# Shaping a minibinder against RNA polymerase subunit Rpo6

The starting design is a 91-residue helical minibinder that lays its first helix across a largely hydrophobic face of its target, the DNA-directed RNA polymerase subunit Rpo6 from Thermoprotei. All structures and binding effects described here are computed, not measured.

Target sequence: MSTSETEKLYYSKLTRFEVARVVGARALQLAYGAPPLFDISSFPIKDPVAIAIAELIRGLLPMSIKRRGIDGSTELVPVNKLITDDIKRYLESILDSWSQSRRL

Starting binder: ESFFSSMSKSEVLLAIALFLLFFAFGEDEDESLTELFARPSSKFSSKALKKLVKKFVKKMKKKPGKDEYDEEKLAALEELEEILEAADEEE

Folding the sequences together gives this model.
């Protein structure tokens, strides 16, 4: 179809919606007993959403997202291939804000 | 149990819902969401938050001009509703 649609489907970074859904899914796994993928003993915020964000920033999540292929087929793309420095910095700023005074 | 035993599963689900609202829809879409996250403490009950989410979902589904990003928005809104339903069942 259009080149614009193809470029969106193969875009090289996570969308904000994909980030939110990956973090939410991982936080739920943690809430149901999955062990954290790094040592959280000195991590300043010990809730599952914050830990999931940290795991994503550190490239530890063995998770994939579904993206639509050119012909409408589903493609699984590892999230660690799509995480970029700008997304990491934004997520770090959220964690900083939470650790200073605010909680979700 | 989990490492997060000080938080109930309902509280975790609510925290996930708030993150989804803030990260996907925060300052871009609705001033009431900005107010929700500007408060020093998140004192909204799960009922109040569920009401806000339902109003937001209705508003977003009525927006014209559907494209690829609108499909992602609708999927995130559906997940948000499912999360809130699960939080009600876990309490």
């Amino acid at each position: 179809m259009s080149t614009s649609e193809t470029e969106k489907l193969y875009y090289s970074k996570l969308t904000r919606f994909e980030v939110a859904r990956v973090v939410g899914a991982r936080a739920l796994q943690l809430a149901y007993g999955a062990p954290p993928l790094f040592d959280i003993s000195s991590f300043p915020i010990k809730d599952p959403v914050a830990i999931a964000i940290a795991e994503l920033i550190r490239g530890l999540l063995p998770m994939s997202i579904k993206r639509r292929g050119i012909d409408g087929s589903t493609e699984l793309v590892p999230v660690n291939k799509l995480i970029t420095d700008d997304i990491k910095r934004y997520l770090e700023s959220i964690l900083d804000s939470w650790s200073q005074s605010r909680r979700l | 149990e989990s490492f997060f035993s000080s938080m109930s599963k309902s509280e975790v689900l609510l925290a996930i819902a708030l993150f989804l609202l803030f990260f996907a829809f925060g300052e871009d879409e609705d001033e009431s969401l900005t107010e929700l996250f500007a408060r020093p403490s998140s004192k909204f009950s799960s009922k109040a938050l569920k009401k806000l989410v339902k109003k937001f979902v209705k508003k977003m589904k009525k927006k014209p001009g559907k494209d690829e990003y609108d499909e992602e928005k609708l999927a995130a809104l559906e997940e948000l509703e499912e999360i809130l339903e699960a939080a009600d069942e876990e309490e």

Along binder helix 1, Val12, Ile16, Phe19 and Phe23 form a nonpolar ridge that runs from target Ala31 and Pro48, over Gly24 and Val23, to Tyr90 and Ile94. The binder's N-terminal loop sets Phe3 and Phe4 against the target's Pro36 and Pro48 region. Binder helix 2 reaches target Arg102, while helix 4 covers target Phe17 and pairs its own Glu79 with target Arg21.

Every substitution is in the binder, and each variant is built on and compared with the current lead, the best design up to that point.

## The central helix and its flanks

In silico, the L20K variant's affinity improves over the starting design. Binder Leu20, in helix 1, rests on target Ala20, and lysine keeps that contact. Elsewhere, binder Ala76 gains target Phe17 and binder Phe19 leaves target Trp98. Lysine may suit a partly exposed site, with its nonpolar stem and charged tip, but the contacts do not clearly explain the gain. This variant becomes the current lead.

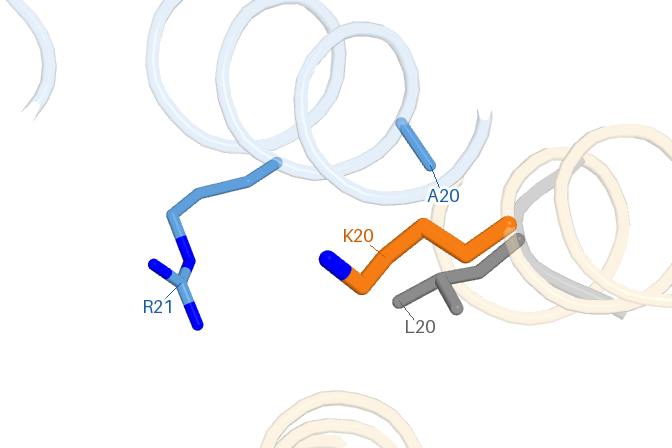
L20K beside target Ala20 and Arg21, with the old side chain in gray, the new one in orange and target residues in blue. Each close-up shows one of several predicted models, with close polar atoms joined by dashes; the description keeps to bonds found in a majority of the models.

With L13Q/F37Y/K73Q/A76V, predicted binding deteriorates sharply, and no reliable pose emerges. In the current lead, binder Leu13 grazes target Leu28, binder Phe37 lies on target Ile94 and Trp98, and binder Lys73 and Ala76 meet target Phe17. Added polarity or bulk could disturb these nonpolar contacts, though no single substitution can be blamed.

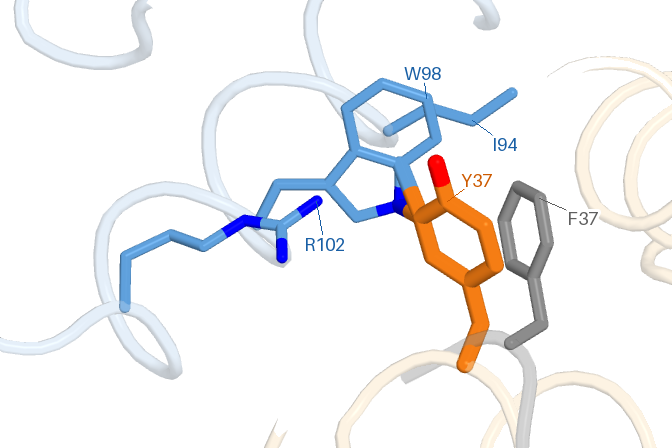
F37Y with target Ile94, Trp98 and Arg102.

The F4D/F19Y/A24E/E71Q change seems to hurt badly in the model, leaving the binder's placement uncertain. Acids replace binder Phe4, which lies on target Leu30 and Pro48, and binder Ala24, which lies on target Phe17. Binder Phe19 gains a hydroxyl amid target Val23, Val49, Ile53 and Leu91, and binder Glu71 loses the charge that pairs with target Arg68. The cost of burying polar groups is a plausible cause.

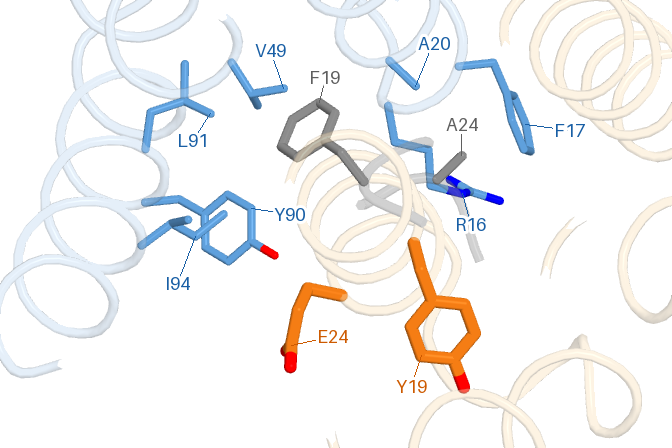
F19Y and A24E among target residues including Arg16, Phe17, Val49 and Leu91.

Per the model, binding after E1R moves neither up nor down. The binder's first residue has no lasting target contact as either glutamate or arginine, which probably explains why reversing its charge matters so little. The substitution is not kept.

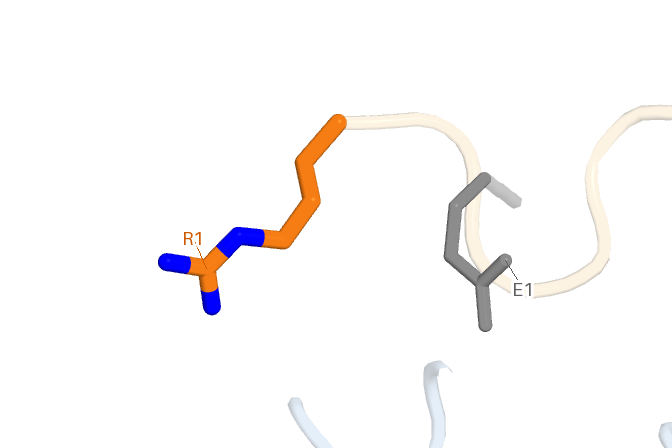
E1R, with the old binder laid onto the new pose and no target residue near enough to draw.

The modelled complex bearing A75E is likely no different in strength from that of the current lead. Binder Ala75, in helix 4, only brushes target Arg21, whereas glutamate forms a salt bridge with it. Surface charges give up favorable contacts with water when they pair, so the net benefit may be small. The current lead keeps alanine.

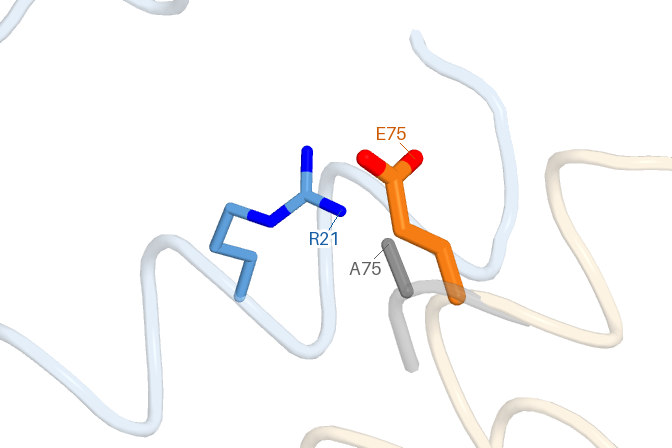
A75E next to target Arg21.

I'd call E1K/F23H/A38V/K73L a heavy loser for predicted binding. The variant has no dependable pose, so only the old contacts offer clues. Binder Phe23 nests among target Arg16, Val19, Tyr90, Leu91 and Ile94, where a smaller, more polar histidine may fit poorly. Binder Glu1 is free of the target, but Ala38 skims target Ser101 and binder Lys73 leans on target Phe17, so those substitutions could also contribute.

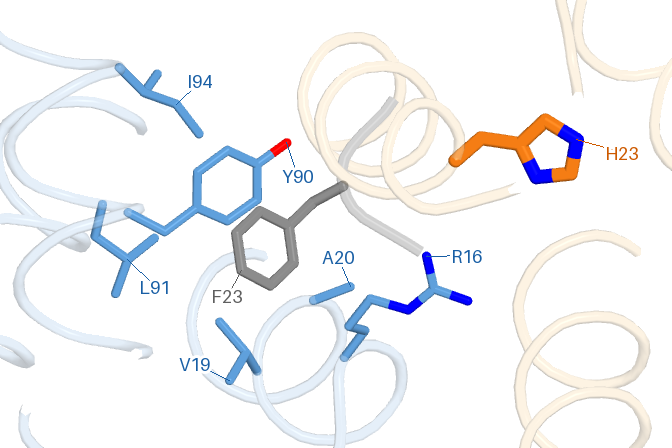
F23H laid onto the earlier design's pose, with target residues including Arg16, Val19, Tyr90 and Ile94.

The computed affinity of K20E/F22L/F37D/P40V falls far below that of the current lead, with no trustworthy placement. Binder position 20 reverses its charge beside target Ala20, binder Phe22 gives up its ring at target Ile94, and binder Pro40 is replaced next to target Ser101. Aspartate also looks a poor stand-in for binder Phe37 against the hydrophobic target Ile94 and Trp98, although these effects cannot be separated.

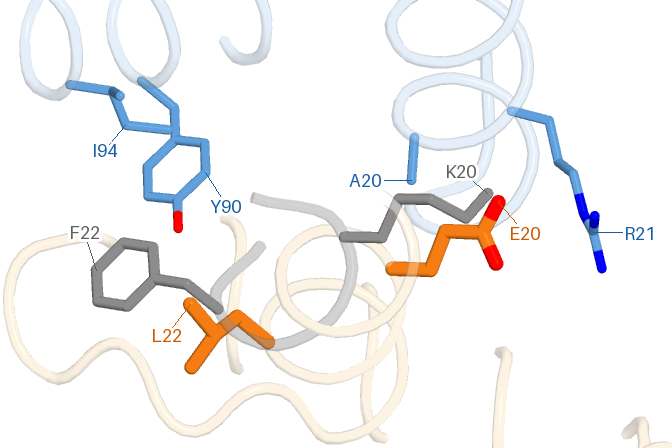
F22L and K20E with target Ala20, Arg21, Tyr90 and Ile94.

## The loops and the hydrophobic face

For F4N/G26K/E27Y/K59R, predicted binding improves. Binder Asn4 gives up phenylalanine's hold on target Leu30 and Pro48, while binder Ser5 settles onto that proline. At the far end of helix 1, binder Lys26 lies against target Arg16 despite their like charges, and binder Tyr27 drops glutamate's salt bridge to the same arginine. Binder position 59 makes no lasting contact either way. These contacts do not account for the gain, but all four substitutions pass into the current lead.

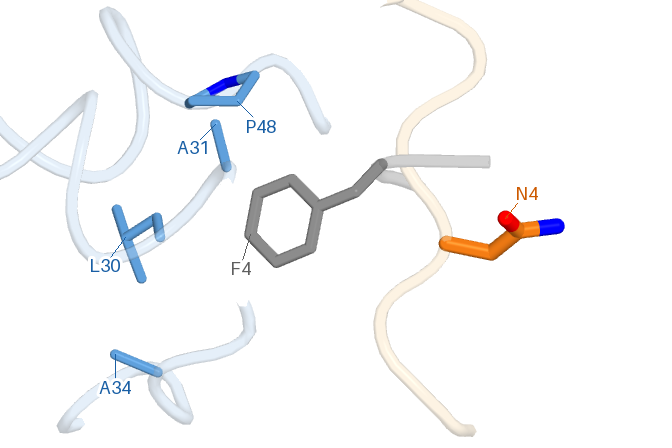
F4N with target Leu30, Ala31, Ala34 and Pro48.

The V12A/K20I/S41T/A75I change seems to hurt modelled binding. Shortening binder Val12 keeps target Pro48 but loses Ala31, and binder Ile20 only grazes target Ala20. Binder Thr41 lacks serine's backbone hydrogen bond to target Asp47, and binder Ile75 finds no partner. The binder's Ser5, Leu13 and Glu79 also lose their contacts with target Pro48, Leu28 and Arg21, respectively, suggesting a general loosening.

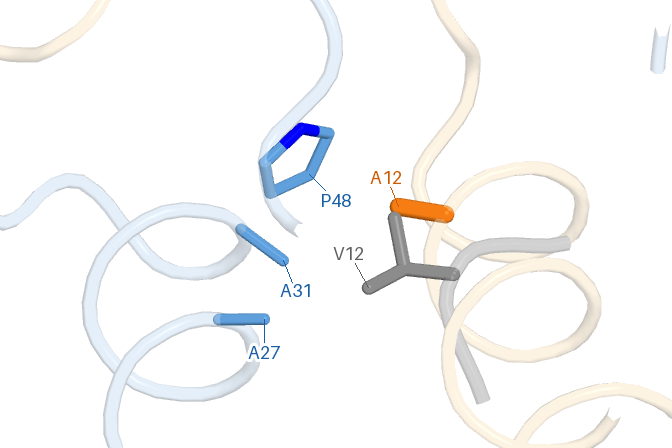
V12A facing target Ala27, Ala31 and Pro48.

According to the model, binding after F37S moves downward. Binder Phe37, in helix 2, covers target Ile94 and Trp98 and makes a backbone hydrogen bond to the tryptophan, while serine keeps none of this. Because the substitution stands alone, it is good evidence that this ring contributes, probably by shielding nonpolar surface that serine cannot reach.

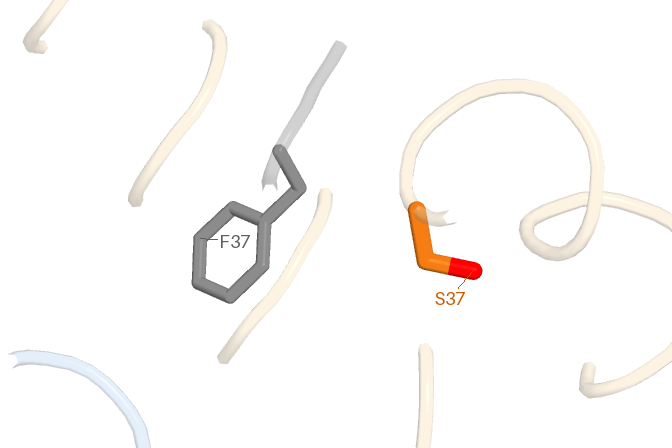
F37S, with the old binder overlaid on the new pose and no target residue within drawing range.

The predicted complex bearing I16L is likely far looser than that of the current lead, and its pose is unresolved. Binder Ile16 sits mid-ridge against target Gly24, Ala27 and Leu28, where small target residues let the helices approach closely. Leucine has the same size and similar hydrophobicity but branches one carbon farther out, so this site appears to select for shape.

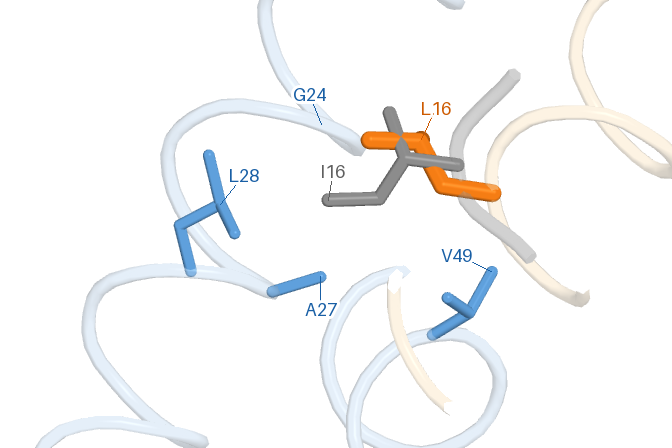
I16L with target Gly24, Ala27, Leu28 and Val49.

On the predictions, I'd call K9Q/F23T/A24V/P40M a loser by a wide margin. Binder Thr23 hydrogen-bonds to target Tyr90 but no longer reaches target Val19, Leu91 or Ile94, which suggests an underfilled pocket. Binder Gln9 retains target Tyr32, binder Val24 retains target Arg16 and Phe17, and binder Met40 has no stable contact. Binder Phe25 also leaves target Phe17, and the binder's Phe37 and Glu72 lose hydrogen bonds, so the damage may extend beyond the pocket.

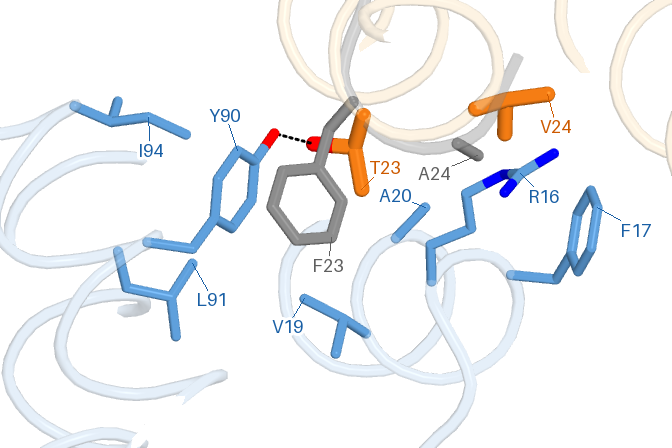
F23T and A24V among target residues including Arg16, Phe17, Tyr90 and Ile94.

In silico, affinity declines steeply for F3A/S5R/K26R/E79Q. Binder Phe3 spans target Pro36, Ile40, Pro48 and Ile51, and alanine reaches none of them. Binder Arg5 loses serine's contact with target Pro48, and binder Gln79 cannot sustain the salt bridge to target Arg21. Binder Arg26 behaves much like lysine beside target Arg16. Releasing the N-terminal loop and weakening helix 4's attachment together may explain the drop.

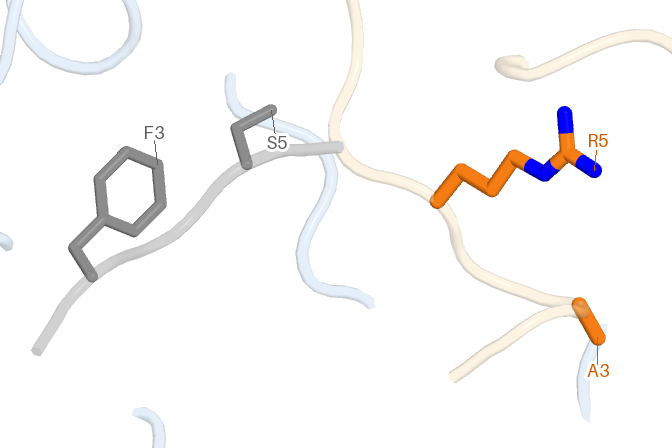
F3A and S5R, with the old binder laid onto the new pose and no target residue close enough to show.

With S5D/M7F/K9R/A24V, expected binding deteriorates greatly. Binder Asp5 loses target Pro48, although binder Phe7 spreads across target Lys46, Asp47 and Pro48, and binder Arg9 adds a hydrogen bond to target Tyr32. Binder Val24 keeps alanine's partners, but the binder's Leu13 and Phe25 come away from target Leu28 and Phe17. Both variants containing A24V fare very poorly, hinting that a branched side chain crowds this spot, though neither isolates it.

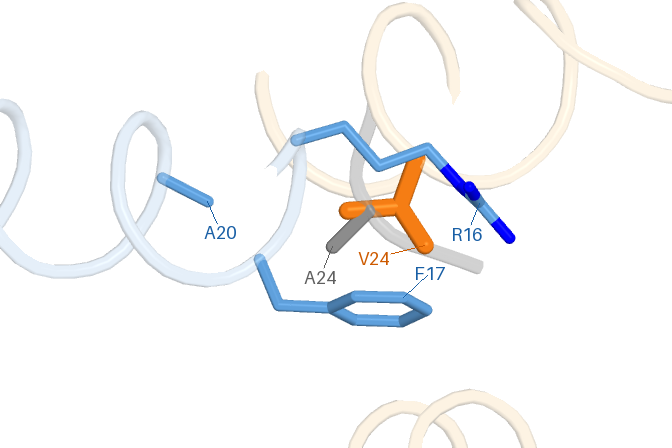
A24V with target Arg16, Phe17 and Ala20.

## The interface rim and neighboring pockets

The P40I/S41R/A76T/E90F change seems to help computed binding. In helix 2, binder Arg41 replaces serine's backbone hydrogen bond to target Asp47 with a salt bridge and also lies against target Trp98. Arginine's long stem and charged tip suit such a mixed site, making it a plausible but unproven source of the gain. Binder Ile40 has no lasting contact, and the binder's Thr76 and Phe90 merely brush target Phe17 and Tyr32. Binder Phe25 leaves target Phe17 here too, so that contact appears dispensable. All four substitutions join the current lead.

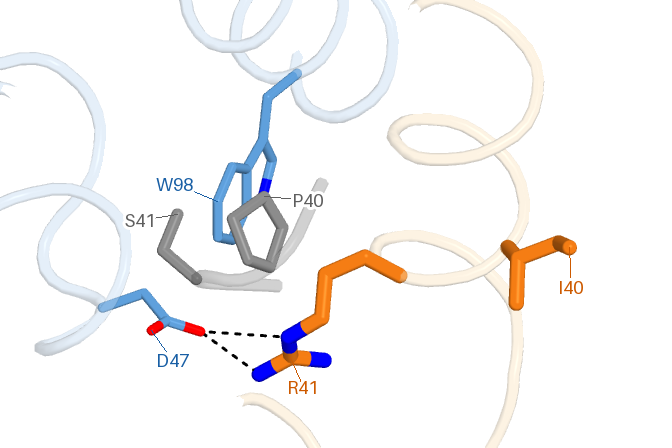
S41R and P40I with target Asp47 and Trp98, the old binder laid onto the new pose.

Per the model, binding after F3W/E31P/T34K/F37I moves downward. Binder Trp3 stays engaged and hydrogen-bonds to the backbone of target Leu30 and Ala34, while binder position 31 remains out of contact. However, binder Lys34 loses threonine's contacts with target Tyr90, Ser93 and Ile94, and binder Ile37 loses target Ile94 and Trp98. As with F37S, a weaker grip by helix 2 is a reasonable explanation.

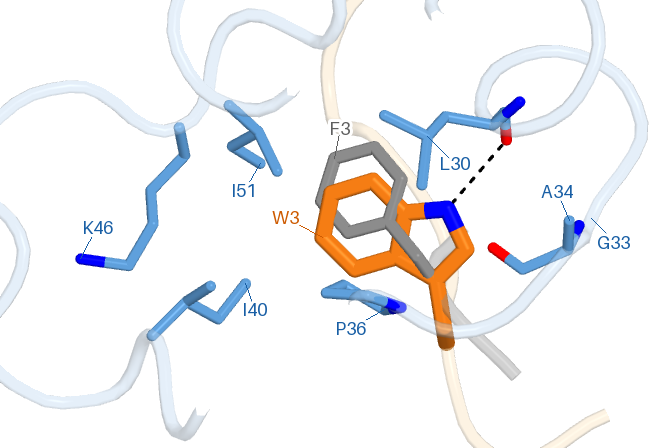
F3W among target residues including Leu30, Ala34, Pro36 and Ile51.

The computed complex bearing I16G/F23P/A24I/E79R is likely much looser than that of the current lead, and no credible pose is found. Glycine and proline strip away the binder's Ile16 and Phe23 side chains, which meet the target around Gly24 and Tyr90, and both replacements tend to destabilize helices. Binder Ile24 adds bulk by target Phe17, and binder Arg79 would face a like charge in target Arg21. Any of these could be costly.

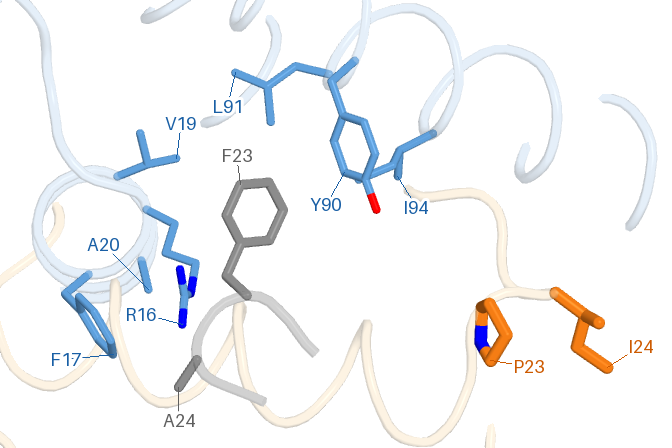
F23P and A24I laid onto the earlier design's pose, with target residues including Arg16, Phe17 and Tyr90.

I'd call S2N neutral for predicted binding. Binder Ser2 only skims target Gly33 and Pro35, and asparagine makes no persistent contact. Like the residue before it, this position seems to contribute little, and the current lead is unchanged.

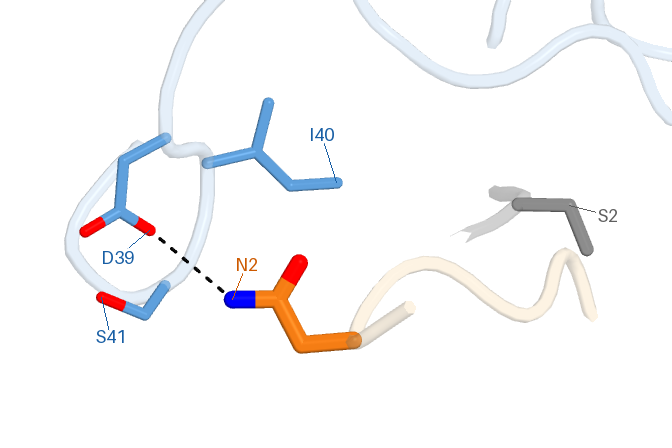
S2N with target Asp39, Ile40 and Ser41, the old binder overlaid on the new pose.

In silico, the F3N/V12F/A15K/K20Y variant's affinity drops far below that of the current lead, without a reliable pose. Asparagine removes the ring of binder Phe3 from the nonpolar patch around target Pro36 and Ile51. Meanwhile, bulkier residues replace binder Val12 against target Ala31 and Pro48, binder Ala15 near target Asp47 and Val49, and binder Lys20 against target Ala20. The variant may thus empty one site while crowding others.

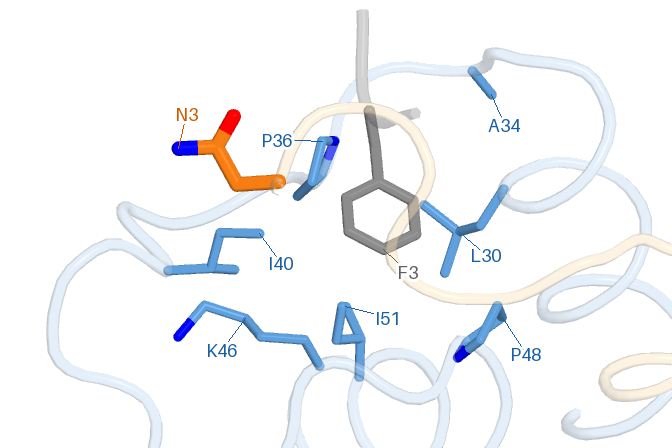
F3N laid onto the earlier design's pose, with target residues including Leu30, Pro36, Pro48 and Ile51.

## The whole interface

The best design overall carries L20K, F4N/G26K/E27Y/K59R and P40I/S41R/A76T/E90F. It is predicted to bind far better than the starting design, and its interface is modelled with confidence.

Final binder: ESFNSSMSKSEVLLAIALFKLFFAFKYDEDESLTELFARIRSKFSSKALKKLVKKFVKRMKKKPGKDEYDEEKLATLEELEEILEAADEFE

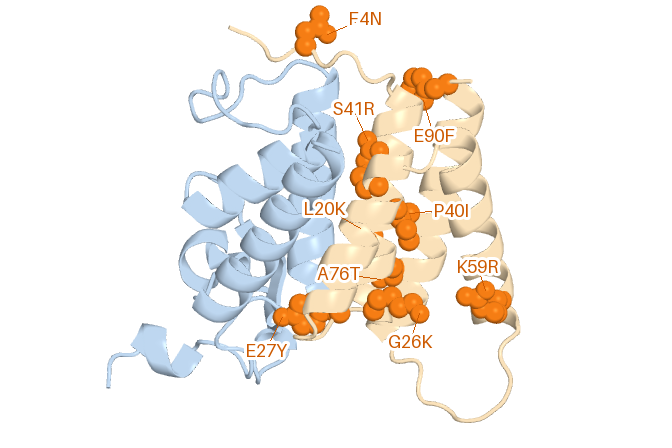
The final complex, with the target in pale blue, the binder in pale orange and side chains that differ from the start as orange spheres.

The predictions favor a closely fitted hydrophobic ridge on binder helix 1. The clearest preference is for Ile16 over target Gly24, Ala27 and Leu28, where even leucine fares very poorly. Contacts and combined substitutions also point to a compact binder Val12, a small Ala24, and phenylalanines at 19 and 23 reaching the target's Val19, Leu91 and their neighbors. At binder position 20, lysine is preferred to leucine.

Around that ridge, the predictions favor aromatic support from binder Phe37 on target Ile94 and Trp98, and from binder Phe3 on the target's Pro36 and Pro48 patch. Binder Thr34 adds a hydrogen bond to target Ser93. Complementary charges sit at the rim, with binder Arg41 at target Asp47 and binder Glu79 at target Arg21, although neither is tested alone.

They disfavor shrinking the aromatic anchors or making them polar, crowding the close-packed face of helix 1, and placing helix breakers within it. Changing the first two binder residues or adding another salt bridge to target Arg21 brings no predicted benefit.